The target was the tail completion protein.

Target sequence: MLNPNIEVKKWFYSHLVSATSLAVYDGIAPEGAGAEYIIMTGRTGSQDQGKSGFTSTTVIVVDIVTKNANFGYKRAETISDLVLNAINSNTSITLPATWGASSLSVESIRNLDGINPIENVFRVLITYNITITQN

Starting minibinder sequence: FSNGMSDDDIRVVVRRLHDNLGFDYEELRVIIRKDPHLTPEQREIAYRHLDEVYAEFLARAGQ

All structures and binding effects described here were predicted by computation, and none was measured in an experiment.

The D9E variant was predicted to be a weaker binder than the starting design, which remained the parent sequence. In the binder's first helix, D9 had rested against target P30 and hydrogen-bonded to the backbone of G32. Glutamate kept the charge but added a methylene group, which may have carried the carboxylate out of position; the variant could not be placed reliably enough to check this.

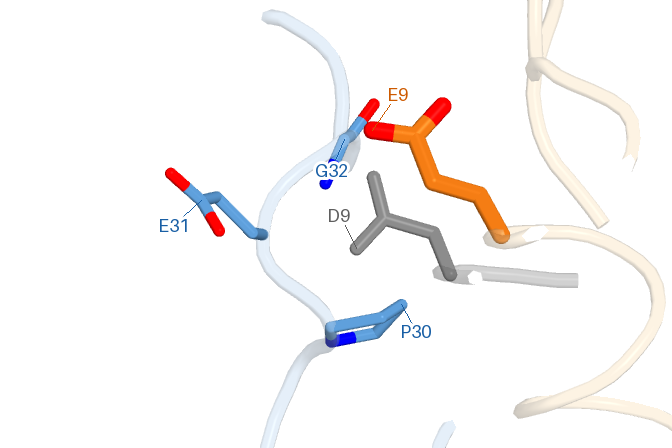
D9E beside target P30, E31 and G32, with the old side chain in gray, the new one in orange and target residues in blue. The close-ups each come from a single predicted structure, whose polar contacts are dashed; the text follows the consensus of the predictions, so the two can differ.

With L21D in place, predicted binding was far weaker than for the parent sequence. Binder L21, in the first helix, had nestled among target K9, Y13, D26 and M40, and no dependable complex emerged without it. Aspartate probably both removed nonpolar packing and brought a negative charge close to target D26.

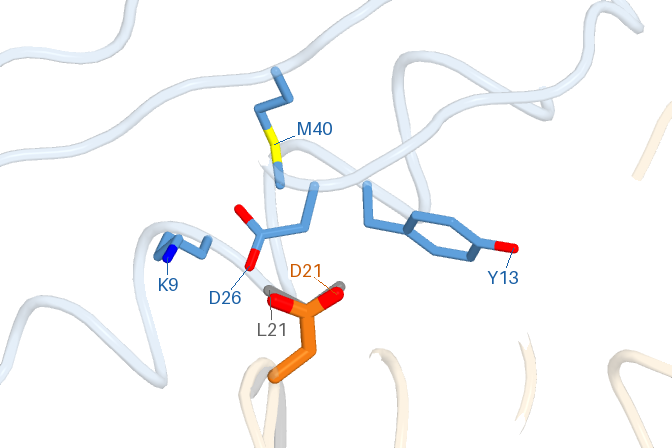
L21D laid onto the earlier design's pose, with target K9, Y13, D26 and M40.

The G4N variant was compared with the parent sequence, and its predicted binding was judged better. In the binder's N-terminal loop, G4 had only grazed target G32, whereas asparagine packed against it. The fuller contact, or the reduced flexibility that comes with replacing glycine, may have helped. G4N was carried forward.

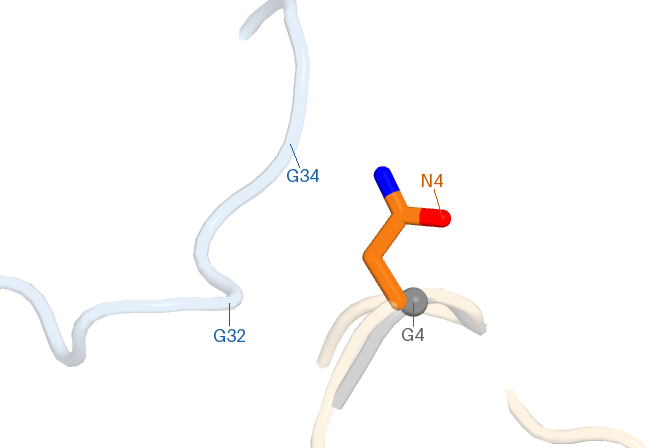
G4N with target G32 and G34.

The L50A variant was modelled as a weaker binder than the new parent sequence. Neither side chain at this site in the binder's third helix touched the target consistently, so the contacts did not explain the loss. The smaller alanine may have left the binder's own fold less well supported.

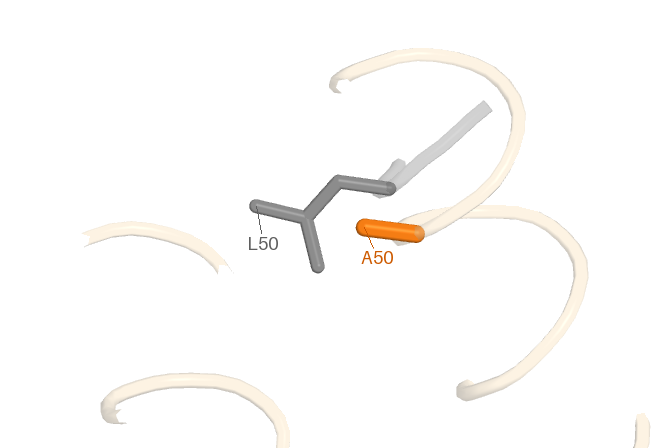
L50A, with no target residue near enough to be drawn.

With F57W added to the G4N parent sequence, computed binding weakened. This position also lay in the binder's third helix, and neither aromatic ring made lasting contact with the target, leaving no explanation at the interface.

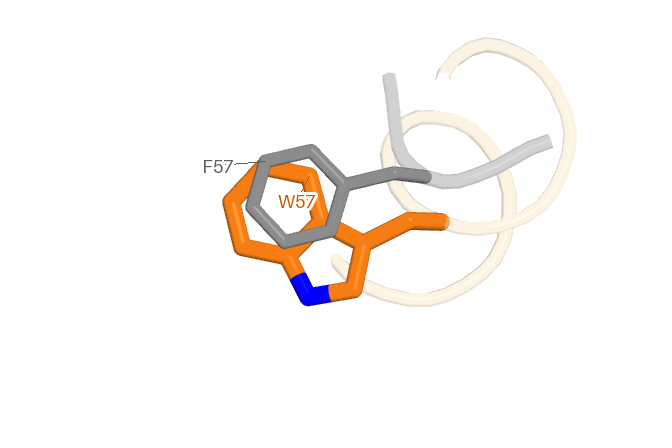
F57W, with no target residue within drawing range.

The M5G variant was judged far worse than the parent sequence in predicted binding. M5 had reached from the binder's N-terminal loop to target P30, and the glycine variant had no well-defined placement on the target. Removing the side chain plausibly cost a hydrophobic anchor and loosened the loop.

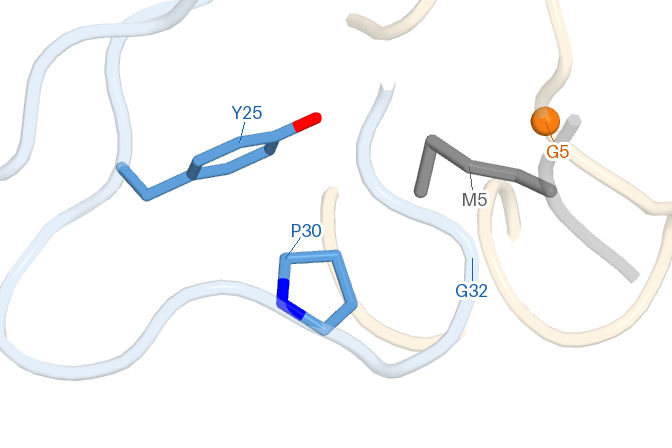
M5G with target Y25, P30 and G32.

The F23Y variant was predicted to be a much weaker binder than the parent sequence. F23, in the loop after the binder's first helix, had lain against target K10 and Y13. Tyrosine added only a hydroxyl, suggesting that the site lacked either room or a hydrogen-bond partner for it, although the modelled complex was too uncertain to show which.

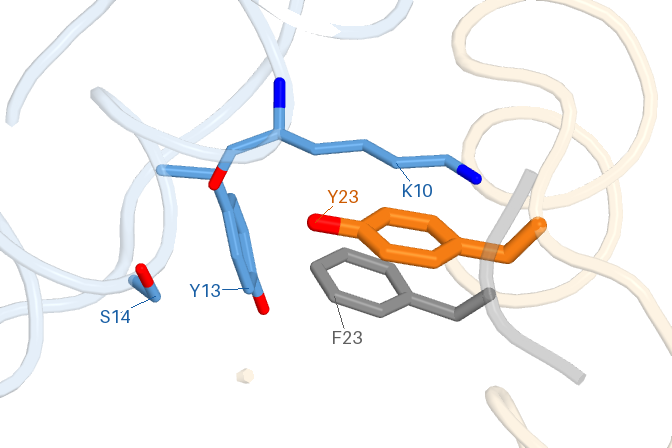
F23Y with target K10, Y13 and S14.

With F1Q in place, predicted binding was far stronger than for the parent sequence. The binder's N-terminal phenylalanine had merely brushed target A23 and Y25, and glutamine made no persistent contact, but the adjoining loop changed its grip. Binder S2 lost its hydrogen bond to the backbone of target G32 and its packing on A33, and binder N4 stopped packing on G32. Instead, binder N3 settled against target A33, while binder N4 and M5 formed backbone-to-backbone hydrogen bonds with G32. The gain thus appeared indirect, with a polar terminus perhaps letting the loop adopt a better fit. F1Q joined G4N in the parent sequence.

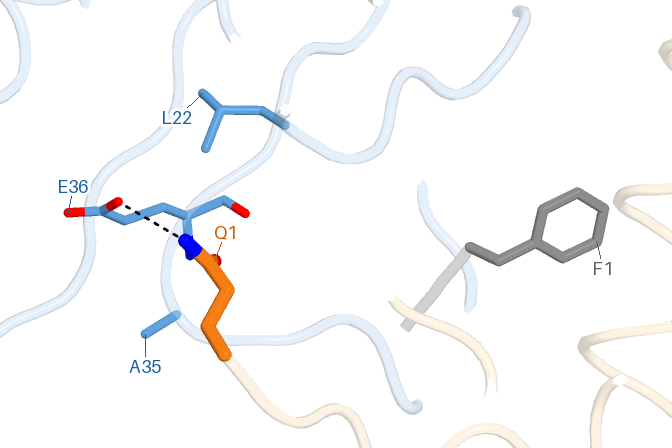
F1Q with target L22, A35 and E36, the old binder laid onto the new pose.

The E26D variant was assessed against this parent sequence, and its computed binding was judged equivalent. Neither acidic residue at this position in the binder's second helix engaged the target steadily, consistent with the shortening having little effect. The substitution was not kept.

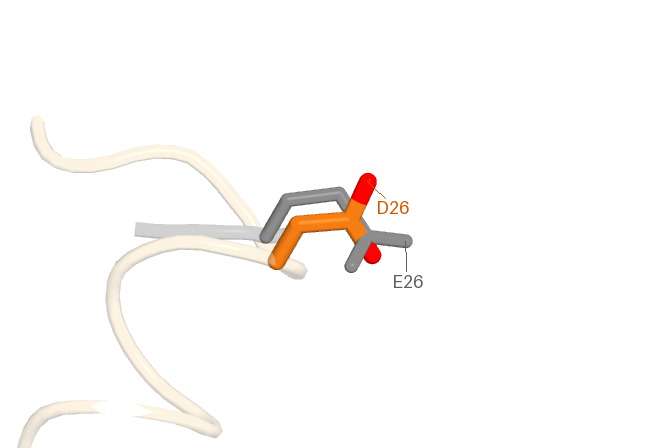
E26D, with no target residue close enough to appear.

The R16L variant was expected to be a far weaker binder than the parent sequence. From the first helix, binder R16 had formed a salt bridge with target D26, hydrogen-bonded to its backbone and packed against D26 and I28. Leucine, shorter and uncharged, scarcely reached D26. Hydrogen bonds from binder N20 to target D26 and from binder H37 to the backbone of target A23 also disappeared, suggesting that arginine helped seat the wider interface.

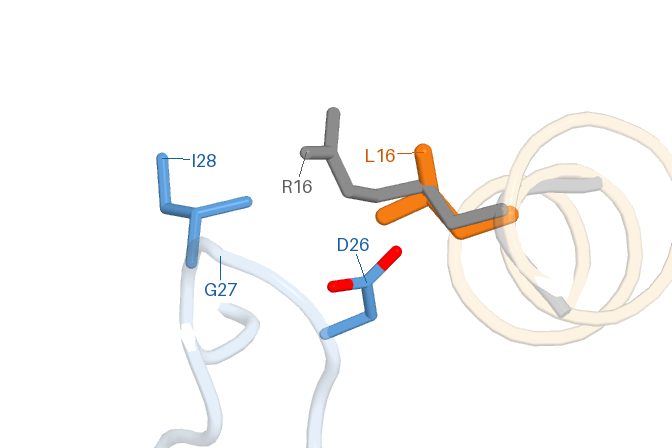
R16L with target D26, G27 and I28.

With D9L in place, modelled binding fell far below that of the parent sequence. In that parent, binder D9 packed against target P30 and hydrogen-bonded to the backbone of E31 and G32. A leucine side chain could offer no such bonds, a likely reason that no trustworthy bound arrangement was found.

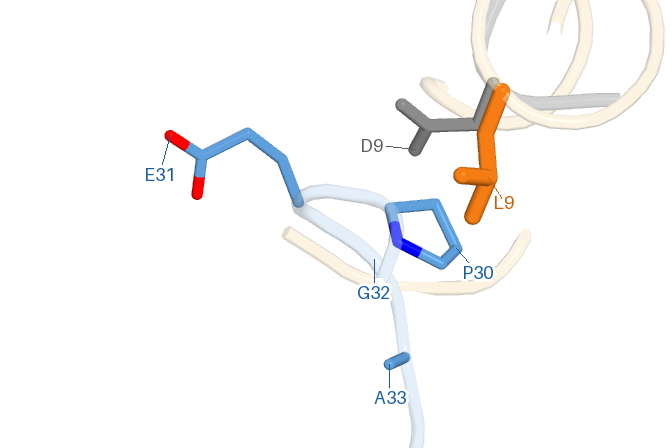
D9L laid onto the earlier design's pose, with target P30, E31, G32 and A33.

F57W was tried again, now in the parent sequence carrying both F1Q and G4N, and its predicted binding was judged about the same. Binder position 57 again had no stable contact with the target. The contacts did not reveal why the earlier penalty was absent, and phenylalanine was retained.

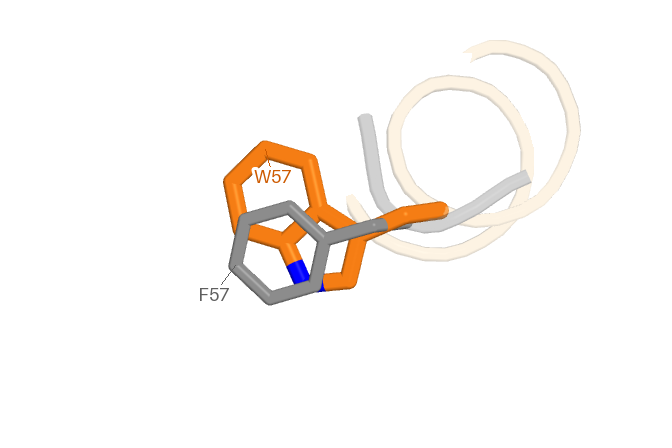
F57W, with no target residue near enough to be shown.

The D9S variant was predicted to be a far weaker binder than the parent sequence. Serine preserved the hydrogen bond to the backbone of target E31 but lost the bond to G32 and the packing on P30. Binder R16 also ceased to pack against target D26 and I28. Together with the glutamate and leucine results, this suggested that the target loop needed both the reach and the carboxylate of aspartate.

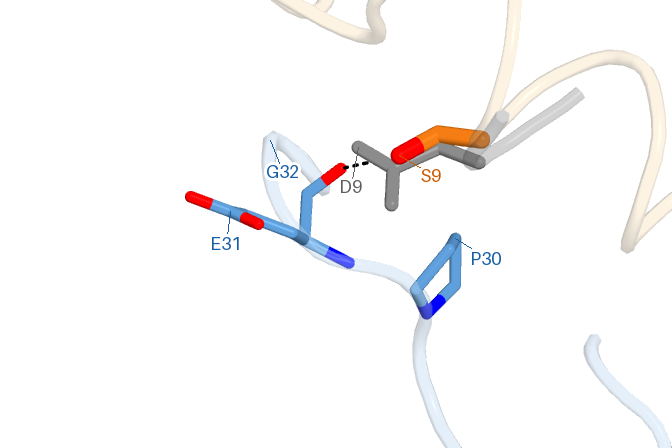
D9S with target P30, E31 and G32.

With Q1N in place, computed binding was about the same as for the parent sequence. Asparagine at the binder's N-terminus hydrogen-bonded to the backbone of target A35 and E36, whereas glutamine had no regular partner. Such bonds at a mobile, exposed chain end may do little more than replace bonds to water. Q1 was retained.

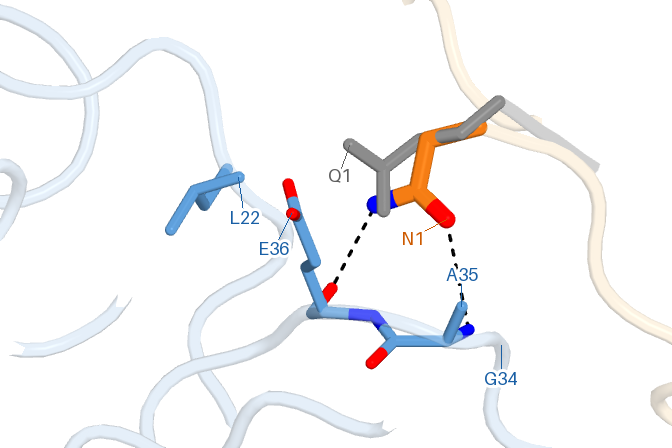
Q1N with target L22, G34, A35 and E36.

The G22D variant was compared with the parent sequence, and its predicted binding was judged much worse. G22, just beyond the binder's first helix, had lightly touched target I6 and K10, and aspartate packed against I6. Elsewhere, binder R16 shifted its hydrogen bond from the backbone of target D26 to that of I28 and stopped packing on D26, while binder N3 lost its packing on target A33. The turn may have required the small size or unusual backbone angles of glycine.

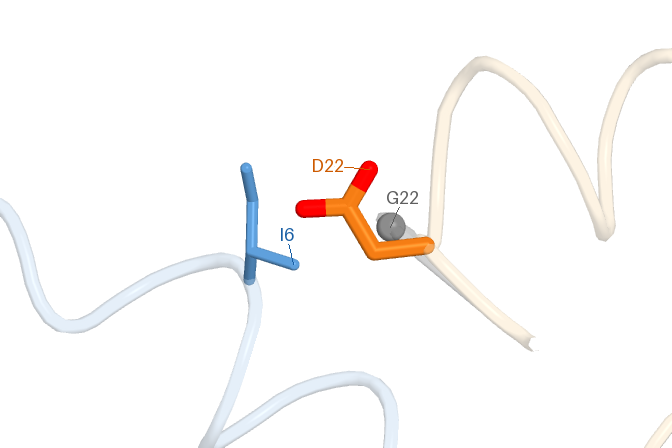
G22D with target I6.

The L17S variant was modelled as a much weaker binder than the parent sequence. L17, in the binder's first helix, had leaned on target Y13, a contact that the small, polar serine did not sustain. Packing was also lost between binder N3, R16 and L21 and target A33, D26 and M40, respectively. A new hydrogen bond between the backbone of binder N20 and target K9 apparently could not compensate.

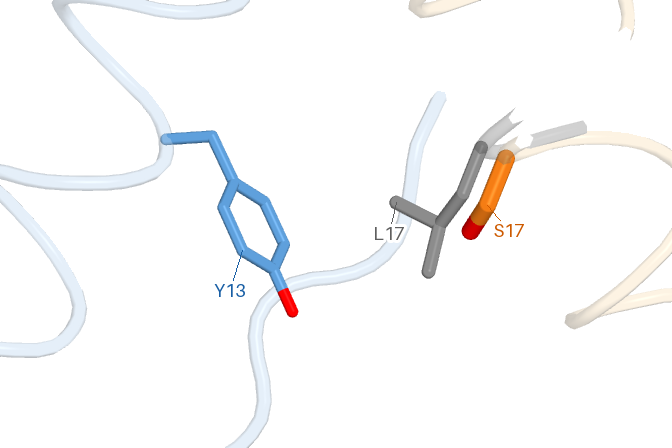
L17S with target Y13.

With M5S in place, predicted binding was far weaker than for the parent sequence. Binder M5 had packed against target Y25, P30 and G32 and shared a backbone hydrogen bond with G32; the serine variant could not be positioned with confidence. Since glycine and serine both fared poorly, loss of the long nonpolar side chain was a likelier cause than glycine's flexibility alone.

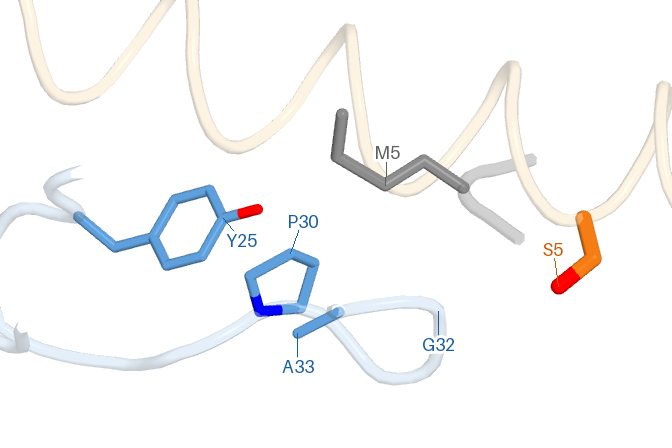
M5S laid onto the earlier design's pose, with target Y25, P30, G32 and A33.

The V13L variant was judged far worse than the parent sequence in computed binding. V13, in the binder's first helix, had contacted both target Y25 and P30. Leucine kept only Y25, and binder R16 lost its packing on target D26 and I28. Both residues being hydrophobic, the difference probably lay in shape, with compact valine fitting where the longer leucine disturbed its neighbours.

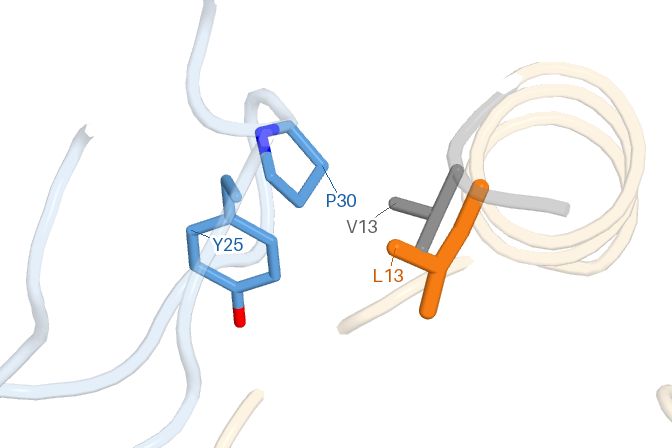
V13L with target Y25 and P30.

The N4D variant was predicted to be essentially no different from the parent sequence in binding. Both residues in this binder loop made the same backbone-to-backbone hydrogen bond with target G32, which plausibly explained the tolerance of a charged side chain. The substitution was not adopted.

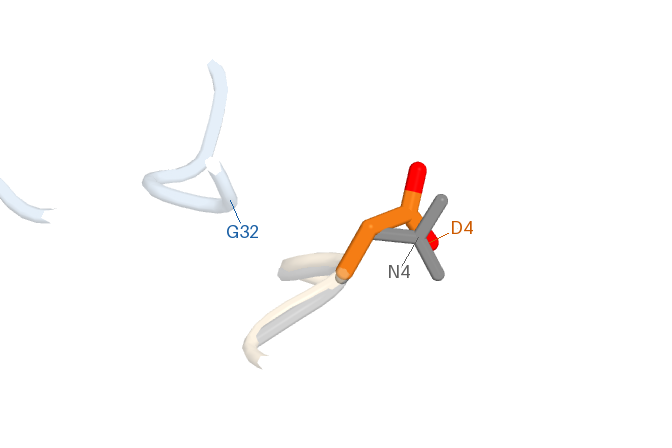
N4D with target G32.

The best design overall carried F1Q and G4N. It had a confidently modelled interface and was predicted to bind far better than the starting design.

Final sequence: QSNNMSDDDIRVVVRRLHDNLGFDYEELRVIIRKDPHLTPEQREIAYRHLDEVYAEFLARAGQ

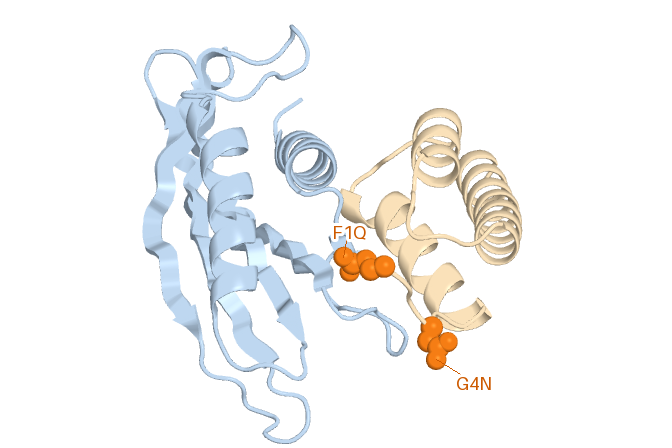
The whole final complex, with the target in pale blue, the binder in pale orange and the side chains introduced by F1Q and G4N as orange spheres.

Taken together, the predictions favored a binder that covered two patches of this target with closely fitted nonpolar side chains. Binder L17, L21 and F23 gathered around target Y13, while binder M5 and V13 covered target Y25 and P30. Polar anchoring came from an aspartate at binder position 9, facing the backbone of target E31 and G32, and an arginine at position 16, paired with target D26. Binder N20, E27, I31 and H37 added contacts with target D26, K10, Y13 and the S21 to A23 loop, respectively, but were never varied.

The predictions also favored a polar amide over phenylalanine at binder position 1, asparagine or aspartate at position 4, glycine at position 22 and leucine at position 50. They disfavored small or polar replacements for the hydrophobic anchors, loss of either anchoring charge, and even the conservative enlargements D9E, V13L and F23Y.